Interviewer: The target is an Xcc1710-like domain-containing protein from Neisseriales: MKMHQALGQGKNLFTGYGEGHVLINAERHDGNLIVTPDSVQPWGVADFSSLAESHFNMLLDLQPELVLFGSGASLRFFHPRLMAALVNAGIGVDVMDTQAACRTFNILMAEDRRVVAAILAI

The starting design, our first parent, is a 66-residue minibinder: MLTVEEAKRLIRRIKRILGKYYPIYEGNFDRWLDILENGNSEEEYEKAVREIVELYRIAKEDEERQ

Predicted complex (target, then binder):
Amino acid sequence: MKMHQALGQGKNLFTGYGEGHVLINAERHDGNLIVTPDSVQPWGVADFSSLAESHFNMLLDLQPELVLFGSGASLRFFHPRLMAALVNAGIGVDVMDTQAACRTFNILMAEDRRVVAAILAI
Amino acid sequence: MLTVEEAKRLIRRIKRILGKYYPIYEGNFDRWLDILENGNSEEEYEKAVREIVELYRIAKEDEERQ
Repeated sequence: MKMHQALGQGKNLFTGYGEGHVLINAERHDGNLIVTPDSVQPWGVADFSSLAESHFNMLLDLQPELVLFGSGASLRFFHPRLMAALVNAGIGVDVMDTQAACRTFNILMAEDRRVVAAILAI
Repeated sequence: MLTVEEAKRLIRRIKRILGKYYPIYEGNFDRWLDILENGNSEEEYEKAVREIVELYRIAKEDEERQ
């Protein structure tokens, strides 16, 4: 049945995580990352306290339906004006810890959504 | 420890302070309300309350700078 677009059809899925890294399609990726359905790239953020609008503005070029922000090992909050460009473009955003972002990304990928995860390492 | 009604009032206050940006945290508000109303775990309740209070602190700090 073609409606069952199973895991591993050339799309990224998180398969694990640990201190400082995630596994995507069983491959280790260290550091802070931007993960799309078909790419993985470093996210040039030094740490949570260094987050600025420019770090979120760059995500617009990836044409997301939804952005998941993973705040690291624990849930952390920033004033959401840092995401003003995403809000003004009508792009949905969710904030969660990185472990939750990995799980949510996979769920949305199974639903064939164009999700972008911007995550800080655990 | 905040009661469910106190926590709900605090969430509404956070939304008002954040203004047009509050939807960025909508998933968190929904999750917190579910935990507060329907949860079975004292640990999860306490964690939700701490998270709500922390977001309130962030919102209030920004308001005071303006």

How does it sit?

Designer: Mainly its second and third helices cover the target's L75 to R81 stretch, a hydrophobic helical face at M83, A84 and V87, and a strand at V93 to V95. All structures and binding effects here are computed, not measured.

Interviewer: Binder Y21 touches target P80, A84 and V87. Binder Y25 touches target F77, P80 and V95 and hydrogen-bonds to F78's backbone. What affinity change is expected for Y21M+Y25R?

Designer: A large predicted decrease. No reliable pose emerges. Losing both rings and bringing charge onto a hydrophobic surface could each contribute.

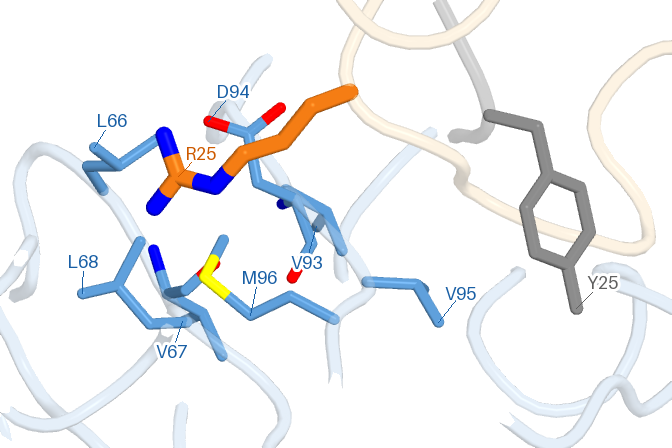
Y25R is laid onto the parent's pose near target V93, D94 and V95, with the old side chain gray, the new orange and target residues blue. Dashes in these pictures mark polar contacts in a single prediction; only those that persist from model to model count as bonds in the text.

Interviewer: Binder N28 hydrogen-bonds to target V95's backbone, and binder E51 lies against target L75 and F77. Does N28D+E51D bind less well than the parent?

Designer: Yes, less well, as modelled. D28 loses the bond and only grazes target L75 and V95, while D51 keeps just F77. Aspartate lacks asparagine's donor and glutamate's reach, and either may matter.

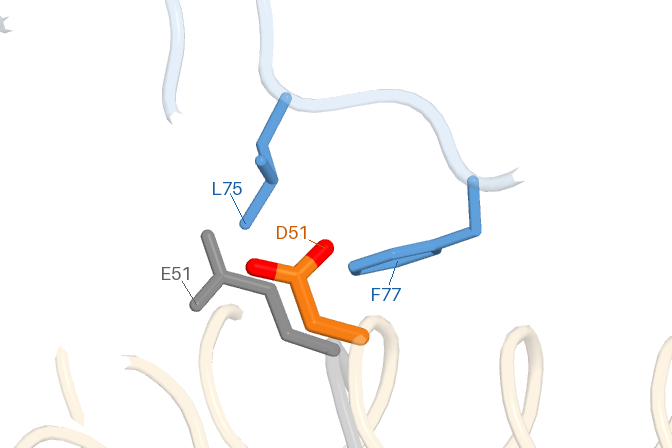
E51D is shown with target L75 and F77.

Interviewer: Binder L18 touches target H79 and P80. Is L18I+N28L, which also replaces that backbone-bonding asparagine, likely to gain or lose affinity?

Designer: It is predicted to lose. I18 keeps only target P80, and L28 meets target L75 and F77, apparently too little compensation.

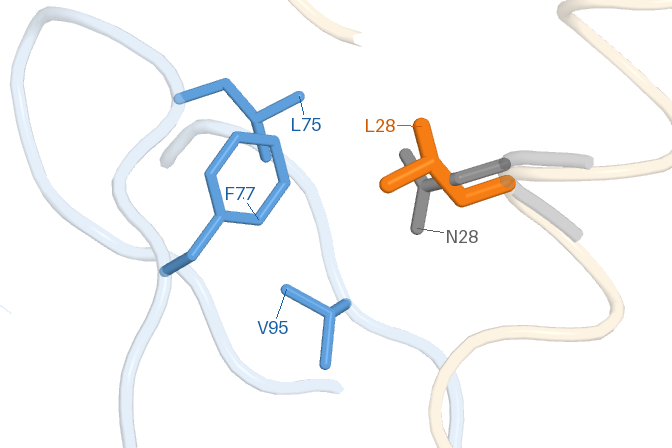
N28L is shown with target L75, F77 and V95.

Interviewer: Binder I24 nestles among target P80, M83, V87 and V93. Is binding better with I24L+N28M?

Designer: No, far worse in the prediction. L24 trades target V87 for F78 and V95, and M28 swaps the hydrogen bond for target L75 and F77. Binder Y21 also leaves V87, suggesting a shifted fit.

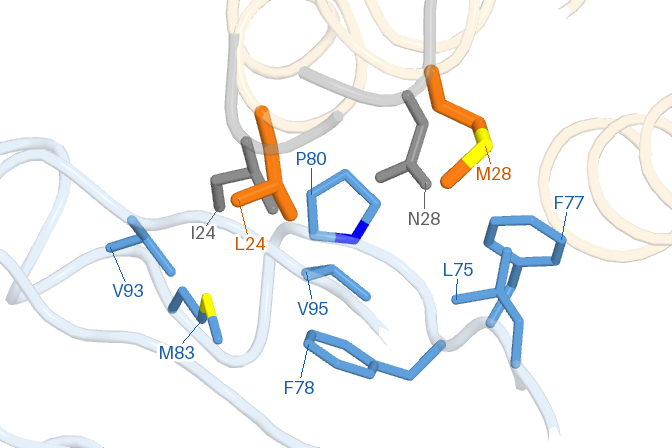
I24L+N28M is shown with target L75, F77, M83 and V95.

Interviewer: What change is expected from I24L+E51V, which also replaces the glutamate against target L75 and F77?

Designer: A large predicted decrease. Without a dependable pose, contacts cannot say which substitution is responsible.

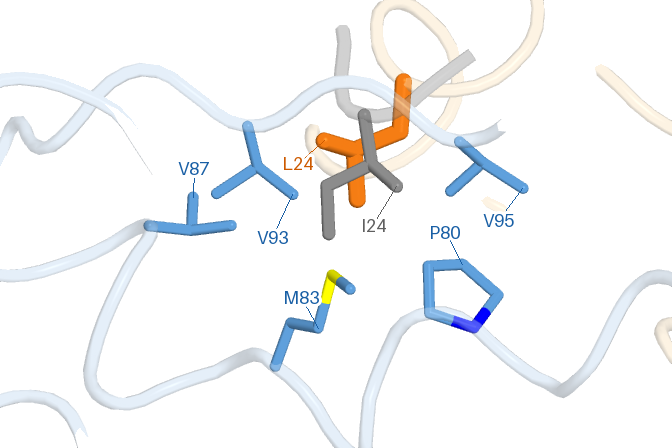
I24L is shown with target P80, M83, V87 and V93.

Interviewer: Binder I58 touches target F77, F78 and H79. Does I24M+I58V bind less well than the parent?

Designer: Yes, far less well, as computed. M24 trades target V87 for F78, V58 loses target H79, and binder Y21 exchanges target V87 for H79. The smaller valine may loosen packing, but the two effects are entangled.

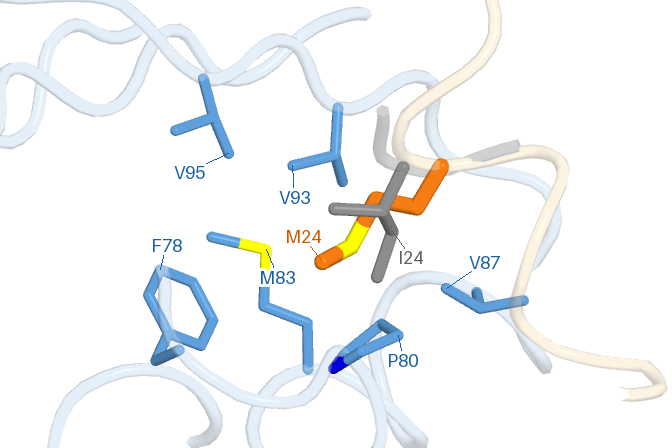
I24M is shown with target F78, P80, M83 and V87.

Interviewer: Binder L55 rests on target F77. Is L55V likely to gain or lose affinity?

Designer: Likely neither; predicted affinity holds. Valine still reaches F77, which seems sufficient. The parent keeps leucine.

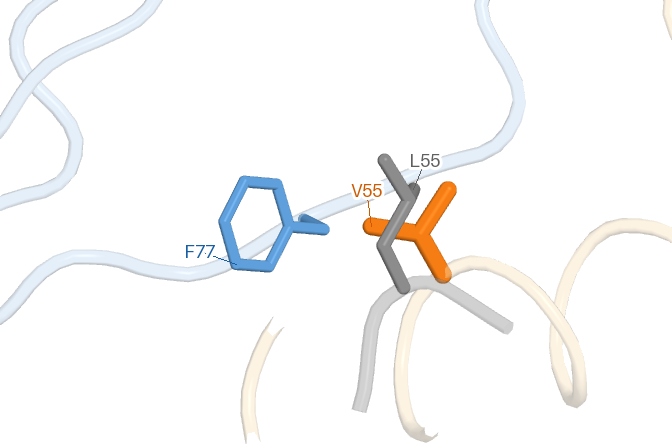
L55V is shown with target F77.

Interviewer: Binder R9 has no lasting target contact, while I24 occupies the hydrophobic patch. Is binding better with R9A+I24L?

Designer: No, it is predicted to be far worse. L24 again gains target F78 and loses V87. Every mutant with I24L has fared badly, casting suspicion on leucine's shape, though none isolates it.

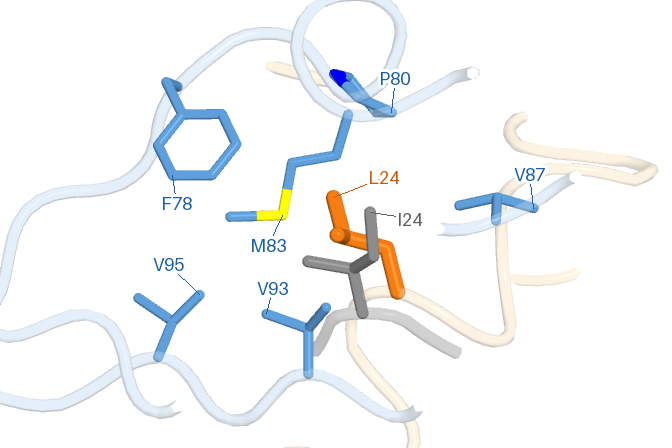
I24L is shown with target F78, M83, V87 and V93.

Interviewer: Binder R31 grazes target L75, and binder E54 lies on target F77. What is expected for R31Y+E54I?

Designer: A large decrease in computed affinity. Y31 makes no stable contact, and I54 only brushes F77. Binder Y21 and I24 lose target V87 and V93 respectively, so the disturbance seems to spread.

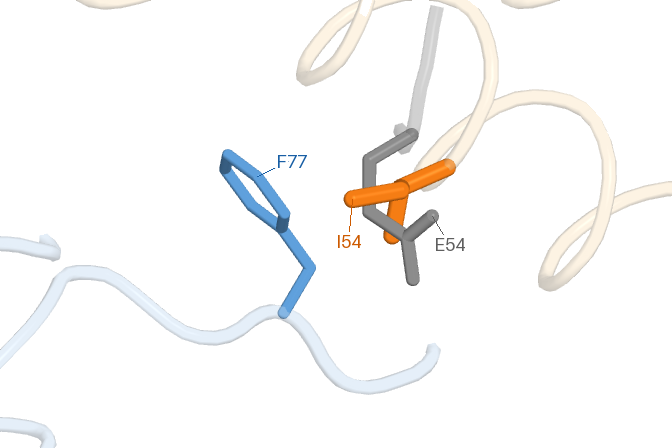
E54I is shown with target F77.

Interviewer: Does E51V alone, at the contact with target L75 and F77, bind less well than the parent?

Designer: Yes, far less well by prediction, with no trustworthy pose. Short, branched valine probably cannot match glutamate's reach, and it suits helices less.

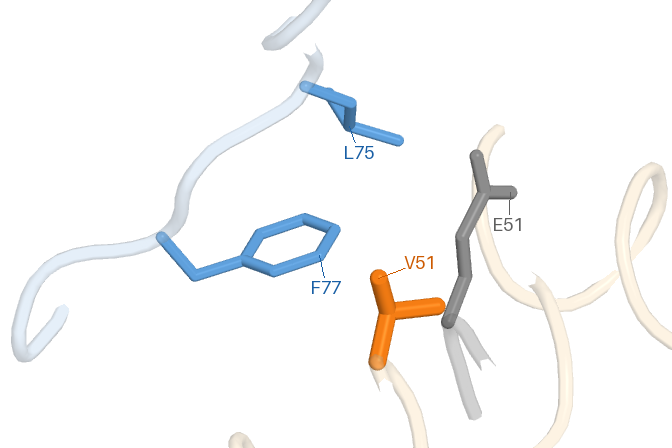
E51V is shown with target L75 and F77.

Interviewer: Binder D62 touches and hydrogen-bonds to target H79 and forms a salt bridge with R81. Is D62E likely to gain or lose affinity?

Designer: Neither, as modelled. E62 loses the hydrogen bond but touches both residues and keeps the bridge, perhaps an even trade. The starting design remains the parent.

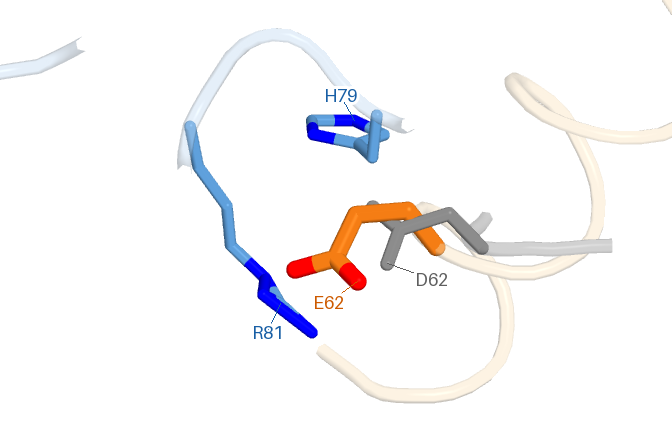
D62E is shown with target H79 and R81.

Interviewer: Binder R65 sits near target R81, another positive charge, and binder I24 still contacts target P80, M83, V87 and V93. Is binding better with I24M+R65D?

Designer: Yes, better in the prediction, and this becomes the parent. M24 keeps those contacts, adds target F78 and V95, and forms a backbone-to-backbone hydrogen bond with V95. D65 only grazes R81, presumably easing repulsion. Binder K20 gains target V87 and a hydrogen bond to N88, although binder L18, Y25 and E51 lose their links to target P80, F78 and F77 respectively. Since I24M fared badly alongside I58V, methionine alone cannot take the credit.

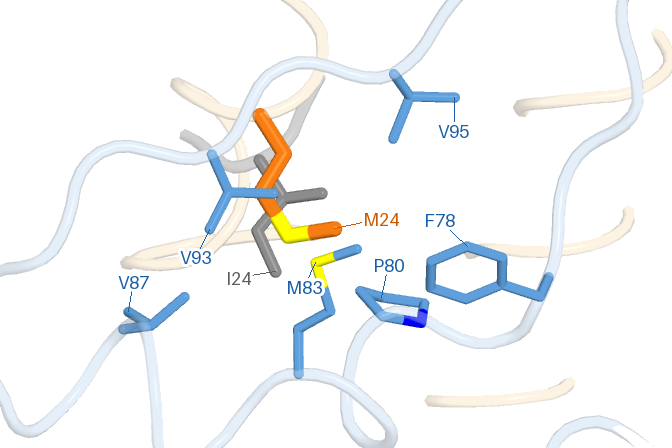
I24M is shown with target F78, M83, V87 and V95.

Interviewer: Binder E26 makes no persistent contact, and E54 rests on target F77. What change is expected for E26R+E54D?

Designer: A predicted increase in affinity, so both substitutions carry forward. R26 remains off the interface and D54 still touches F77, so contacts do not explain the gain.

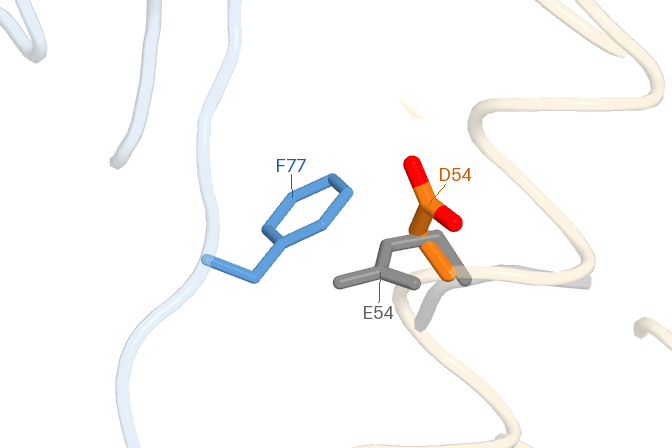
E54D is shown with target F77.

Interviewer: Binder P23 brushes target V93 and D94, and binder I58 now touches target F77 and H79. Does P23V+I58L bind less well than the parent?

Designer: Yes, less well, as computed. V23 reaches target V87, L58 adds target F78, and some earlier contacts return. However, binder Y21 and D62 lose packing against target R81, and binder Y25 leaves target P80. Those losses, or removing proline's rigidity, may outweigh the gains.

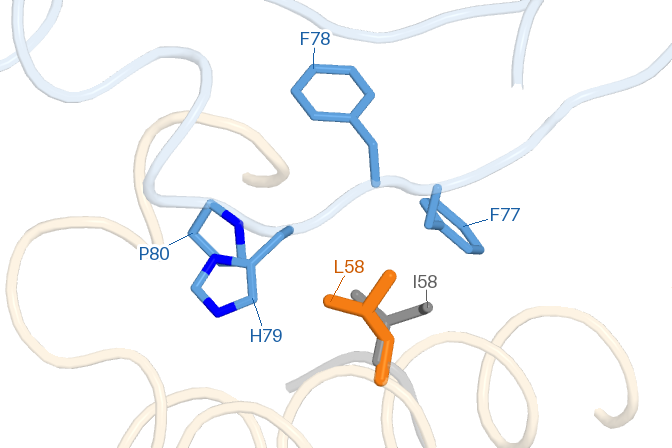
I58L is shown with target F77, F78, H79 and P80.

Interviewer: Binder D62 now touches target H79, P80 and R81, with its salt bridge intact. Is D62Y likely to gain or lose affinity?

Designer: It is predicted to gain, and becomes the parent. Y62 gives up R81 but covers H79 and P80, ring-shaped residues that plausibly suit an aromatic partner. Binder D65 gains a hydrogen bond to target H79, and binder I58 regains target F78. Binder M24 trades target P80 and V87 for V95.

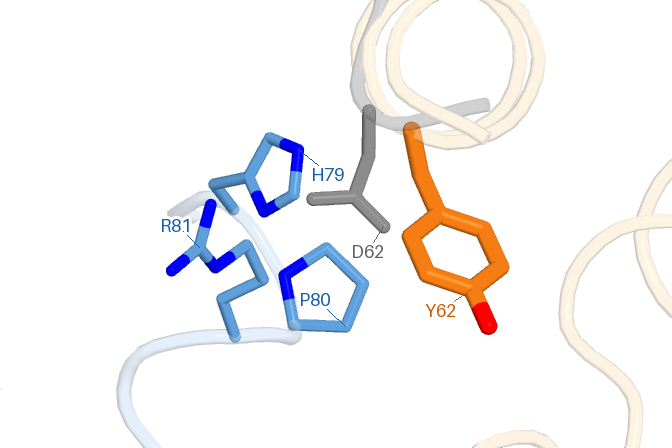
D62Y is shown with target H79, P80 and R81.

Interviewer: Binder Y21 lies across target P80, A84 and V87. Is binding better with Y21W?

Designer: No, worse in the model. W21 keeps those partners, but binder K20 loses target V87 and N88, and binder M24 loses packing against target V95. The larger ring may displace its neighbors.

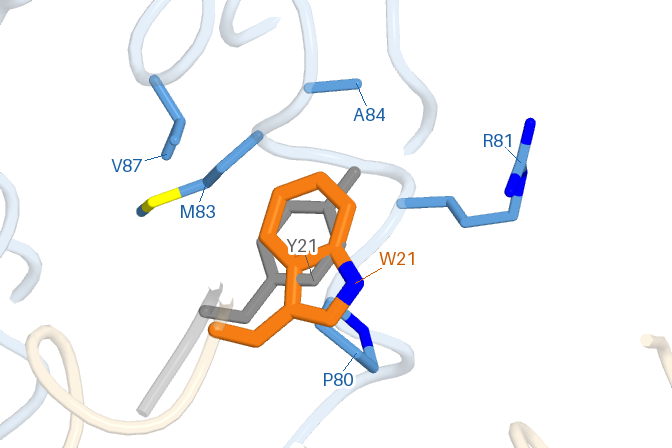
Y21W is shown with target P80, A84 and V87.

Interviewer: Binder E61 only skims target H79. What affinity change is expected for E61Q?

Designer: None to speak of is predicted. Q61 skims H79 too, suggesting this charge matters little. The parent stays.

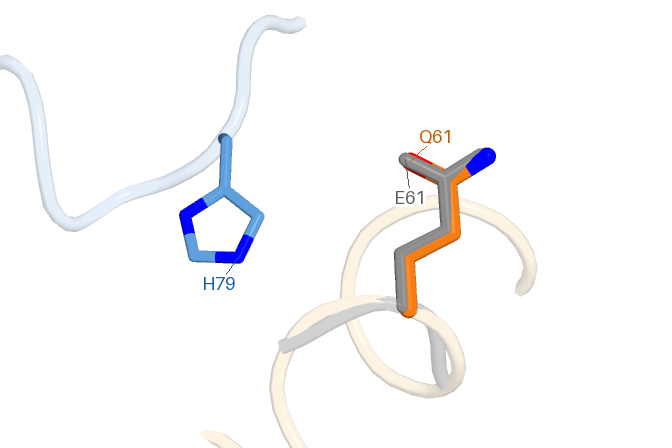
E61Q is shown with target H79.

Interviewer: Does R9A alone, away from the interface, bind less well than the parent?

Designer: No, just as well by prediction, and it is not kept. A9 has no lasting contact either. That points further to I24L as the problem in R9A+I24L, although the parent differs.

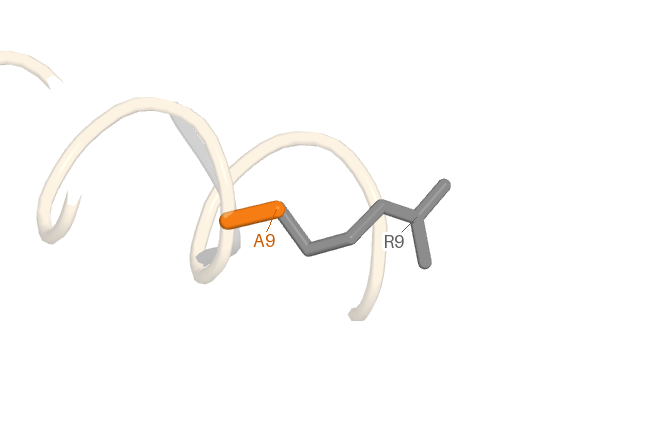
R9A is shown with no target residue close enough to draw.

Interviewer: Which design is best overall?

Designer: The one carrying I24M+E26R+E54D+D62Y+R65D, predicted to bind far better than the start: MLTVEEAKRLIRRIKRILGKYYPMYRGNFDRWLDILENGNSEEEYEKAVREIVDLYRIAKEYEEDQ

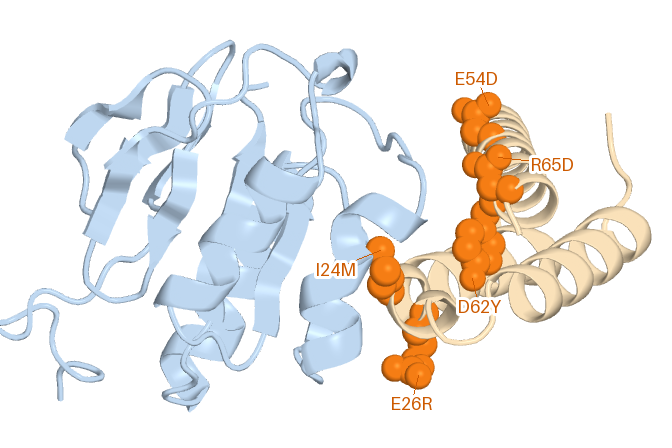
The final complex shows the target pale blue, the binder pale orange and side chains differing from the start as orange spheres.

Interviewer: What does this target want from a binder?

Designer: The predictions favor hydrophobic coverage edged with hydrogen bonds. Binder Y21 and M24 cover the target's P80 to V87 helix and V93 to V95 strand. Binder Y25, W32, D54, L55 and I58 surround target F77, binder E51's long side chain reaches target L75, and aromatic binder Y62 covers target H79 and P80. Binder N28 and the M24 backbone bond to target V95's backbone, binder K20 to target N88, and binder D65 to target H79.

They disfavor valine at binder position 51 and tryptophan at 21. Paired substitutions also caution, less certainly, against leucine at 24, positive charge at 65, and replacing Y25, N28 or I58. Extra contacts alone do not guarantee a predicted gain.